Student: How can an antibody grip a helical surface where leucines, isoleucine and methionine lie among acidic side chains, with a histidine and a lysine close by?

Tutor: It has to cover greasy patches while accommodating the charges around them. Here that surface belongs to an Hpt domain-containing protein from Ignavibacteria. All structures and binding effects we discuss are computed, and none has been tested experimentally.

Student: The target sequence is: MRNNLNSAEFKYIRLDYLDELTGGDEEIMEEMLKLFLENTPVSLKNLGELCTQKNYEELKKAAHKFKPTLSYVGILELEGVVPEIEKLAGEADPEGKIPELLKELAFYCEKGVQEISSYFNKKQE

The starting antibody Fv is: VH: EVQLVESGGGLVKPGGSLKLSCAASGFEFSKNWMSWVRQSPEKRLEWVATIKNDGSEKYYPDSVKGRFTISRDNAKNTLYLQMSSLRSDDTAIYYCTRWVEVLGAFAYWGQGTILTVSS VL: DIVVTQSPKFMSTSAGDRVSITCKARQDVDFGLNWYQQKPGQSPKLLIYRATNRLTGVPDRFTGSGSGTDFTLTISSVQSEDVADYFCQQAYSLPSTFGAGTKLELK

Backbone model:
């Protein structure tokens, strides 16, 4: 049984969790990868803006919404990052740690977006 | 293509029993959680059973608990619903569904099989 | 059990109109709310999962919104093929429960 996603060359993206959750269904796995592509740039921009505004109530909600999408793509470098942003936003970031976490989040999410975009571009060829 | 084909519906008297089957194809059945959802003549939808991919966990609402048993045969790609102590309010179309965890939804539905419980 | 209340029960509209169907959960269900379409003589079909995500292949005139307890399905320009019953479903906690449905008809 062959899955085009299993043969893809991902450095940051890890599909083990998504494969388990979808029962190996490539169509559903690709649905979730497309969702990540579509939502991640908007979510990163929104999180950054809310952080700059110090709107911690909305920042917590936005981080909460983003968590599942990020968890499906399995970027190990980001384990715990969004949950920590959510937790600190609930505490109004007393030590000002959220900006650095957002930089880390953005860096690795951009790598993931590049890899998934490349996958879909090659598949279209 | 995912296909779910239910069978085994019919007319049963109150207190009777009936076993429904659902033949599955087009996906790895043994890796997927499966469910039954019913629709009353008034078109109300009700979840009635869910079974884990390996059959080790089964879940029911109180309305059918103790009367209905969901089961599966992964070698035959078949889902079952054994119903007993049937009542008139069990009259419905019974749909076989595939629960897709990452969507959190019943993403695939069969065409349904009709159970009528009447004296 | 988390009751979900759907309104309206019945809607008669004209082609091209914008319509909205609401679903209210008695308890916070986060984003765990789905929308299904059932055309006459057919089984239900998933439209929107986790409140806001349109399944691939569903026309973009269908939009899901909301979180927590208040959810809306909007059809921005109703087409004749949209004549159907629409159901919301909370899948946040067992037992999963459905709204009573909304019947959409064209005038």
């Amino acid at each position: 049984m062959r899955n085009n996603l299993n043969s893809a060359e991902f450095k940051y993206i890890r599909l083990d969790y998504l494969d388990e959750l979808t029962g190996g269904d490539e169509e559903i796995m690709e649905e979730m990868l497309k969702l990540f592509l579509e939502n991640t740039p908007v979510s990163l921009k929104n999180l950054g803006e809310l952080c700059t505004q110090k709107n911690y109530e909305e920042l917590k909600k936005a981080a909460h919404k983003f968590k599942p999408t990020l968890s499906y793509v399995g970027i190990l470098e980001l384990e715990g990052v969004v949950p920590e942003i959510e937790k600190l936003a609930g505490e109004a970031d007393p030590e000002g740690k959220i900006p650095e976490l957002l930089k880390e989040l953005a860096f690795y999410c951009e790598k993931g977006v590049q890899e998934i975009s490349s996958y879909f571009n090659k598949k279209q060829e | 293509e995912v296909q779910l084909v239910e069978s085994g519906g019919g007319l049963v008297k109150p207190g009777g029993s009936l076993k429904l089957s659902c033949a599955a194809s087009g996906f790895e059945f043994s890796k997927n959680w499966m469910s039954w959802v019913r629709q009353s003549p008034e078109k109300r939808l009700e979840w009635v059973a869910t079974i884990k991919n390996d059959g080790s966990e089964k879940y029911y609402p109180d309305s059918v608990k103790g009367r209905f048993t969901i089961s599966r045969d992964n070698a035959k790609n078949t889902l079952y619903l054994q119903m007993s102590s049937l009542r008139s309010d069990d009259t419905a179309i019974y749909y076989c569904t595939r629960w897709v965890e990452v969507l959190g939804a019943f993403a695939y539905w069969g065409q349904g099989t009709i159970l009528t419980v009447s004296s | 059990d988390i009751v979900v209340t759907q309104s309206p029960k019945f809607m008669s509209t004209s082609a091209g109109d914008r319509v909205s169907i609401t679903c209210k959960a008695r308890q916070d269900v986060d984003f765990g709310l789905n929308w299904y379409q059932q055309k006459p003589g057919q089984s239900p079909k998933l439209l929107i999962y986790r409140a806001t995500n349109r399944l691939t292949g569903v026309p973009d005139r269908f939009t899901g919104s909301g979180s927590g307890t208040d959810f809306t399905l909007t059809i921005s320009s109703v087409q004749s093929e949209d004549v159907a019953d629409y159901f919301c479903q909370q899948a946040y906690s067992l037992p999963s429960t459905f709204g009573a449905g909304t019947k959409l008809e064209l005038k």

I number each chain sequentially, with H: for heavy, L: for light and no prefix for the target. Is the H:E101L design predicted to bind worse than this starting baseline?

Tutor: No, it is predicted to be better, and it becomes the baseline. In CDR-H3, the glutamate packs against L21. Leucine keeps that contact and adds a backbone-to-backbone hydrogen bond to the same residue, while H:K31 gains a salt bridge with D19. Removing a negative charge near E20, while retaining enough side chain to cover L21, probably helps.

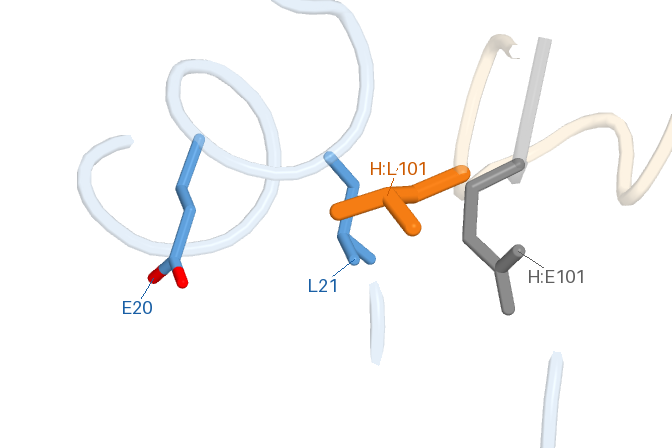
H:E101L beside E20 and L21, with the old side chain gray, the new one orange and target residues blue. Dashes in these pictures mark polar contacts in a single prediction; the text follows the consensus of the predictions, so the two can differ.

Student: Suppose we introduce L:Y49V. What happens to binding?

Tutor: It is expected to weaken greatly, so the baseline stays. This framework tyrosine lies against E31 and hydrogen-bonds to it. Valine is much shorter and has no hydroxyl, which may leave that edge unsupported. The variant has no reliable modeled pose, however, so its contacts are unknown.

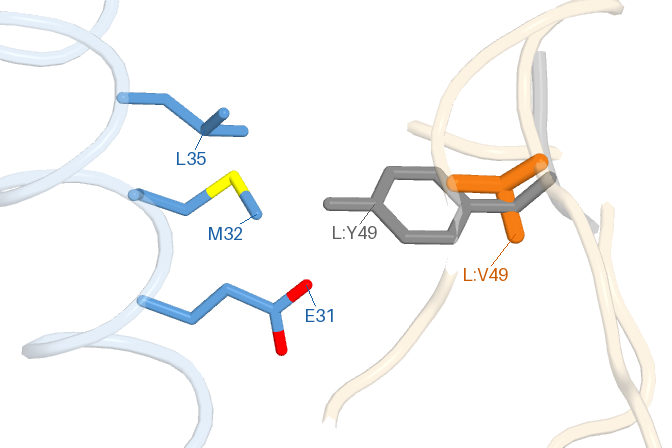
L:Y49V laid onto the earlier design's pose, with E31, M32 and L35.

Student: Evaluate H:K31R/L:T52S: better binder, worse or equivalent?

Tutor: A better binder by prediction, and both substitutions carry forward. In CDR-H1, arginine preserves the lysine's salt bridge with D19 and packing on G23, and adds a hydrogen bond to the D19 backbone. Both side chains sit near the like-charged R2. Position L:52, in CDR-L2, makes no lasting target contact either way, while L:D30 gains packing on H64. Arginine's broad hydrogen-bonding head is a plausible explanation, but the pair prevents us from crediting either substitution alone.

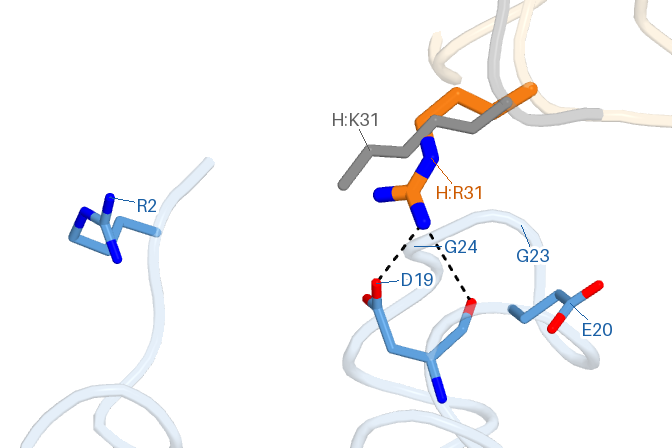
H:K31R with R2, D19, E20, G23 and G24.

Student: In which direction does H:R98H push binding?

Tutor: Downward in the model, so we keep the arginine. From the base of CDR-H3, it packs against D25 and forms a salt bridge with it. Histidine, shorter and mostly neutral, holds no stable contact with the target. H:Y108 picks up a hydrogen bond to D25, but that apparently cannot replace the charge pair.

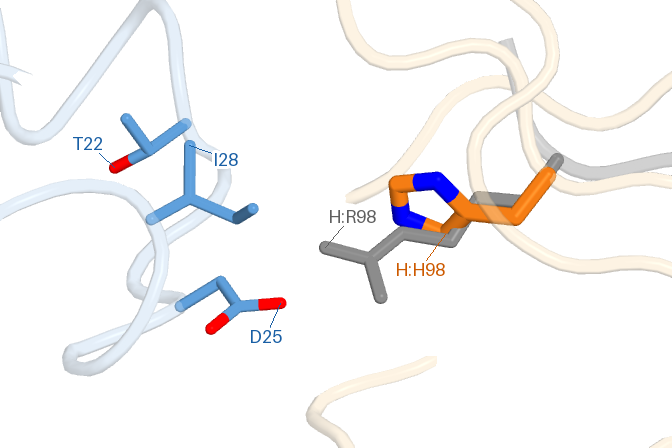
H:R98H with T22, D25 and I28.

Student: I need a binder at least as good as the baseline. Does L:D30R/L:F31M clear that bar?

Tutor: No, it is predicted to fall far short, and we drop it. In CDR-L1, L:D30 hydrogen-bonds to H64 and rests against it, while L:F31 packs on K65. Neither replacement stays in touch with the target. Arginine brings positive charge toward a lysine-bearing patch, and methionine gives up the flat ring, though their separate costs are unresolved.

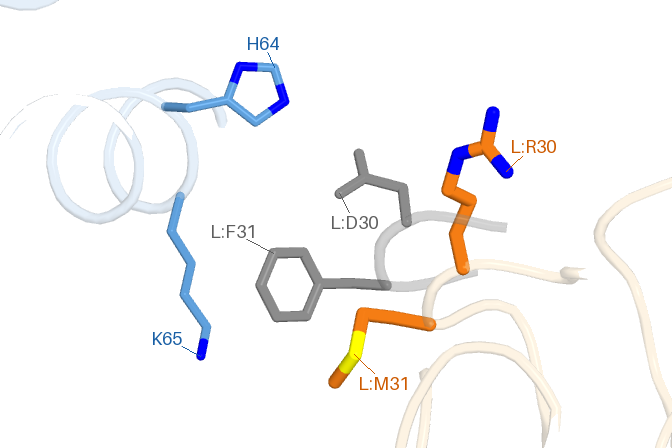
L:D30R/L:F31M with H64 and K65.

Student: Is the binder improved by L:S93T?

Tutor: It appears not; predicted binding is about the same, and the serine stays. Neither residue at this CDR-L3 position steadily touches the target, so the extra methyl group presumably has nothing to act on.

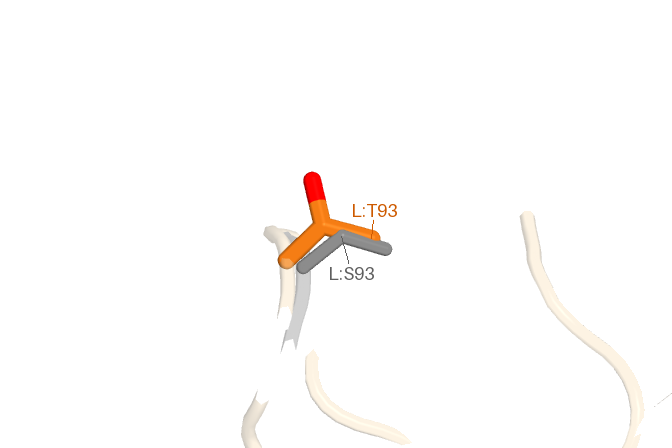
L:S93T, with no target residue close enough to be drawn.

Student: Is the L:D30N design worse at binding than the baseline?

Tutor: Yes, it is predicted to be worse, so it is set aside. Asparagine is nearly the size of aspartate, yet both the hydrogen bond and the packing with H64 disappear. Since arginine also loses them, the carboxylate seems to matter, perhaps as a stronger hydrogen-bond acceptor for the histidine.

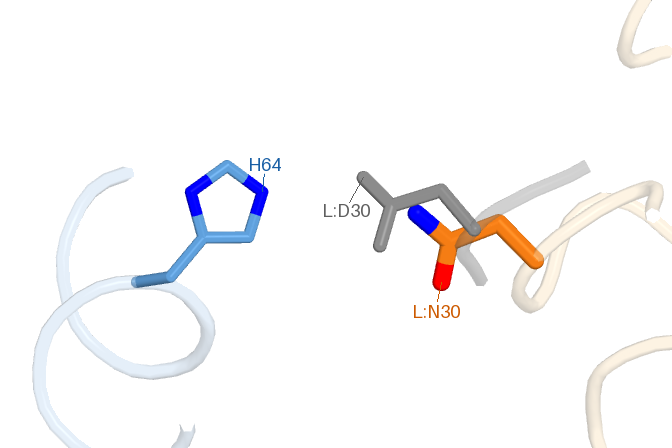
L:D30N with H64.

Student: What if we introduce H:Y108V/L:Y49R?

Tutor: Modeled binding weakens sharply, and neither is kept. H:Y108, at the end of CDR-H3, only grazes D25 and I28, and valine loses even that. At L:49, arginine exchanges the hydrogen bond to E31 for salt bridges with E27 and E31.

The pose shifts as well. L:R50 now packs on L35 and L:T56 hydrogen-bonds to E27, but H:R31 leaves G23, H:V102 leaves T22, and L:D30 loses its hydrogen bond to H64. The new charge pairs may come at the expense of the wider fit, although either substitution could drive the shift.

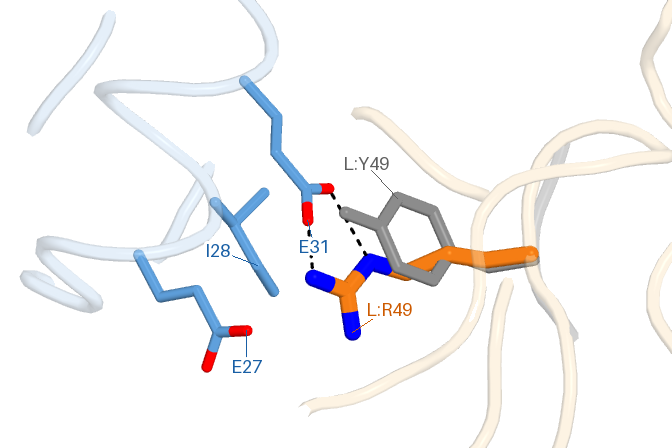
L:Y49R with E27, I28 and E31, the old binder laid onto the new pose.

Student: How would you rate H:L101G: better, worse or equivalent?

Tutor: Worse, by prediction, so leucine remains. Glycine has no side chain to lay against L21. The losses also spread to the backbone hydrogen bond between H:V102 and L21, the bond from H:N32 to the G23 backbone, and the packing of L:D30 on H64. L:L55 does gain packing on E31. A more flexible CDR-H3 may hold its neighbors in place less well.

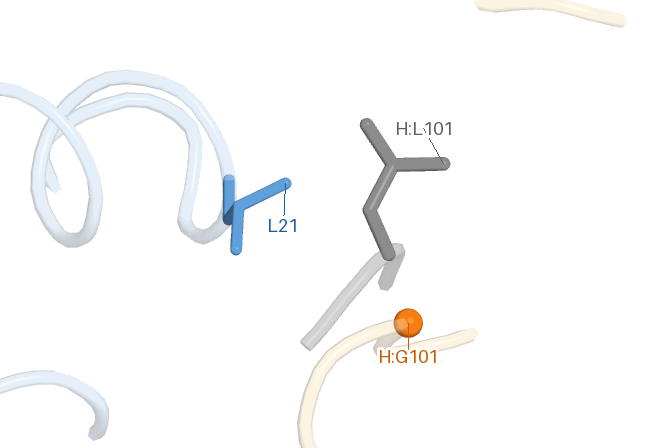
H:L101G with L21.

Student: Which way does L:F31E move binding?

Tutor: Downward, the model suggests, and phenylalanine stays. Glutamate still packs on K65, but no salt bridge appears, so the contacts alone do not explain the drop. Possibly the ring covers the lysine's hydrocarbon stem better than a carboxylate that prefers water.

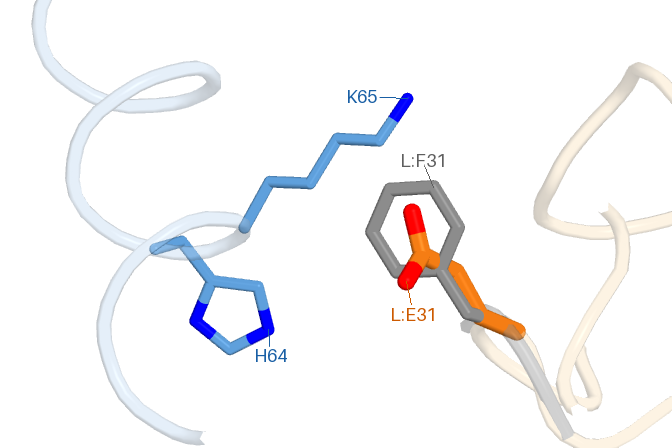
L:F31E with H64 and K65.

Student: Does the H:L103Y design at least match the baseline?

Tutor: Yes, it is predicted to surpass it, and it becomes the new baseline. This CDR-H3 leucine packs on I28. Tyrosine retains that contact and extends to E31, both packing against it and hydrogen-bonding to it. A ring tipped with a hydroxyl seems well suited to a place where greasy surface meets an acid.

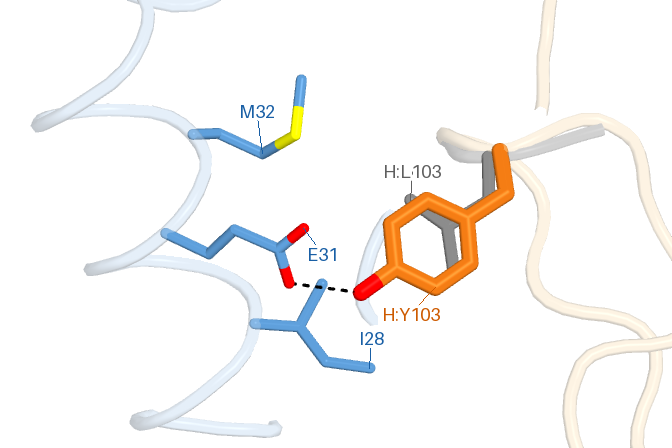
H:L103Y with I28, E31 and M32.

Student: Does H:L101R improve the binder?

Tutor: Apparently not; computed binding hardly changes, so we keep leucine. Arginine still packs on L21 and gains a salt bridge with E20, but this position's backbone hydrogen bond to L21 is lost. The gain and loss may cancel. Taken with glutamate and glycine, this suggests that the position needs a substantial side chain without negative charge.

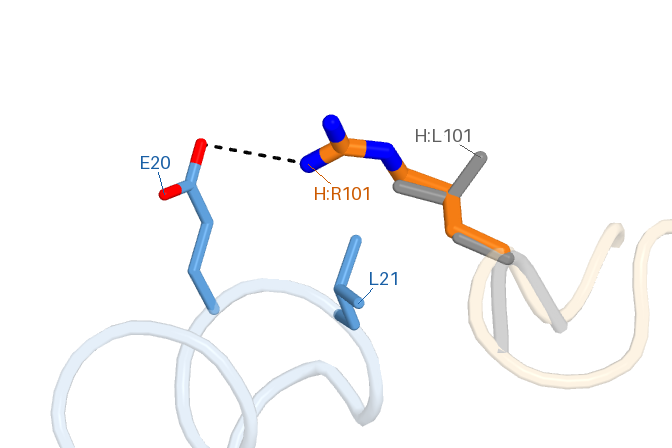
H:L101R with E20 and L21.

Student: Would H:R31N/H:V100L bind worse than the baseline?

Tutor: Yes, that is the prediction, and neither carries forward. Asparagine still touches G23 and avoids the like-charge encounter with R2, but it gives up the salt bridge with D19. H:N32 also loses its hydrogen bond to the G23 backbone. In CDR-H3, leucine keeps the valine's packing on I28 and adds T22. The lost polar contacts may outweigh that addition, but we cannot judge H:V100L on its own.

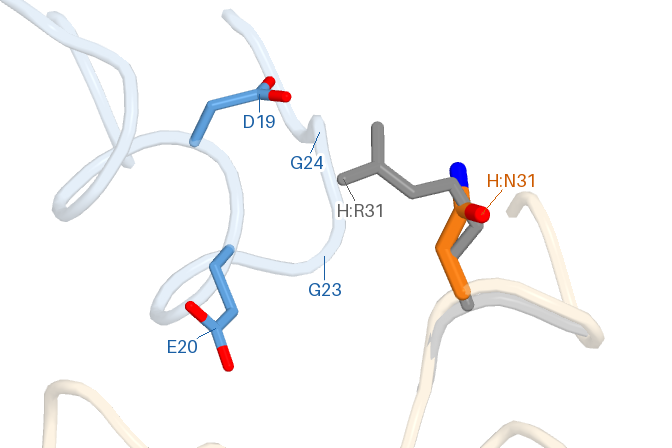
H:R31N with D19, E20, G23 and G24.

Student: Suppose we make L:L55R. What happens?

Tutor: Probably little change in predicted binding, so the baseline stands. At this CDR-L2 position, leucine and arginine both merely brush E31, and no salt bridge forms. Nearby, L:Y49 gains a hydrogen bond to E31 and packing on M32, and L:T56 gains a backbone hydrogen bond to E31. These contacts do not explain why the outcome stays level.

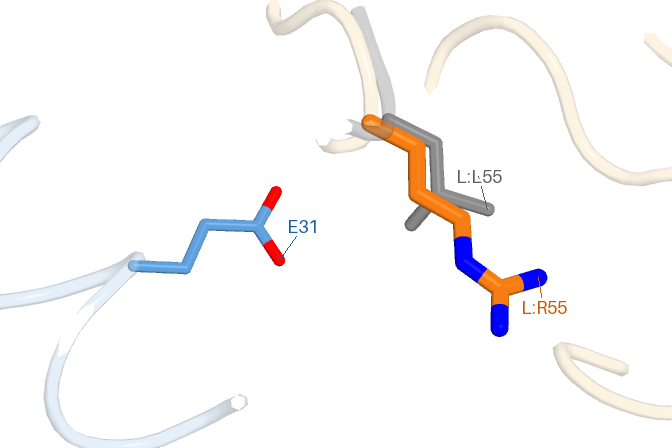
L:L55R with E31.

Student: Which design is best overall?

Tutor: The one carrying H:K31R/H:E101L/H:L103Y/L:T52S. It is predicted to bind far better than the start, with a confidently modeled interface.

Its sequence is: VH: EVQLVESGGGLVKPGGSLKLSCAASGFEFSRNWMSWVRQSPEKRLEWVATIKNDGSEKYYPDSVKGRFTISRDNAKNTLYLQMSSLRSDDTAIYYCTRWVLVYGAFAYWGQGTILTVSS VL: DIVVTQSPKFMSTSAGDRVSITCKARQDVDFGLNWYQQKPGQSPKLLIYRASNRLTGVPDRFTGSGSGTDFTLTISSVQSEDVADYFCQQAYSLPSTFGAGTKLELK

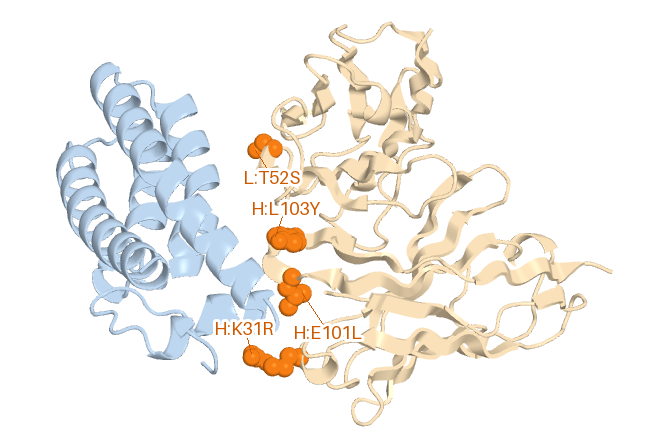
The whole final complex, with the target pale blue, the binder pale orange and side chains that differ from the start as orange spheres.

Student: So what does this target want from a binder?

Tutor: The predictions favor a largely hydrophobic CDR-H3 center. H:V100 rests on I28, and H:L101 covers L21, where arginine is also tolerated. H:V102 packs on L21, T22, M32 and Y72, though it is never varied here. H:Y103 spans I28 and E31 with its ring and hydroxyl.

Around that center, they favor positive side chains at H:31 and H:98 for D19 and D25, with H:N32 bonding to the G23 backbone. On the light chain, they favor aspartate at L:30 for H64, an aromatic ring at L:31 for K65, and keeping L:Y49, although its contacts vary between models.

They argue against glutamate or glycine at H:101, histidine at H:98, valine at L:49, and removing the charge at L:30. Placing an opposite charge near a target residue is not enough: the modeled gains come where new hydrogen bonds join packing that is already in place.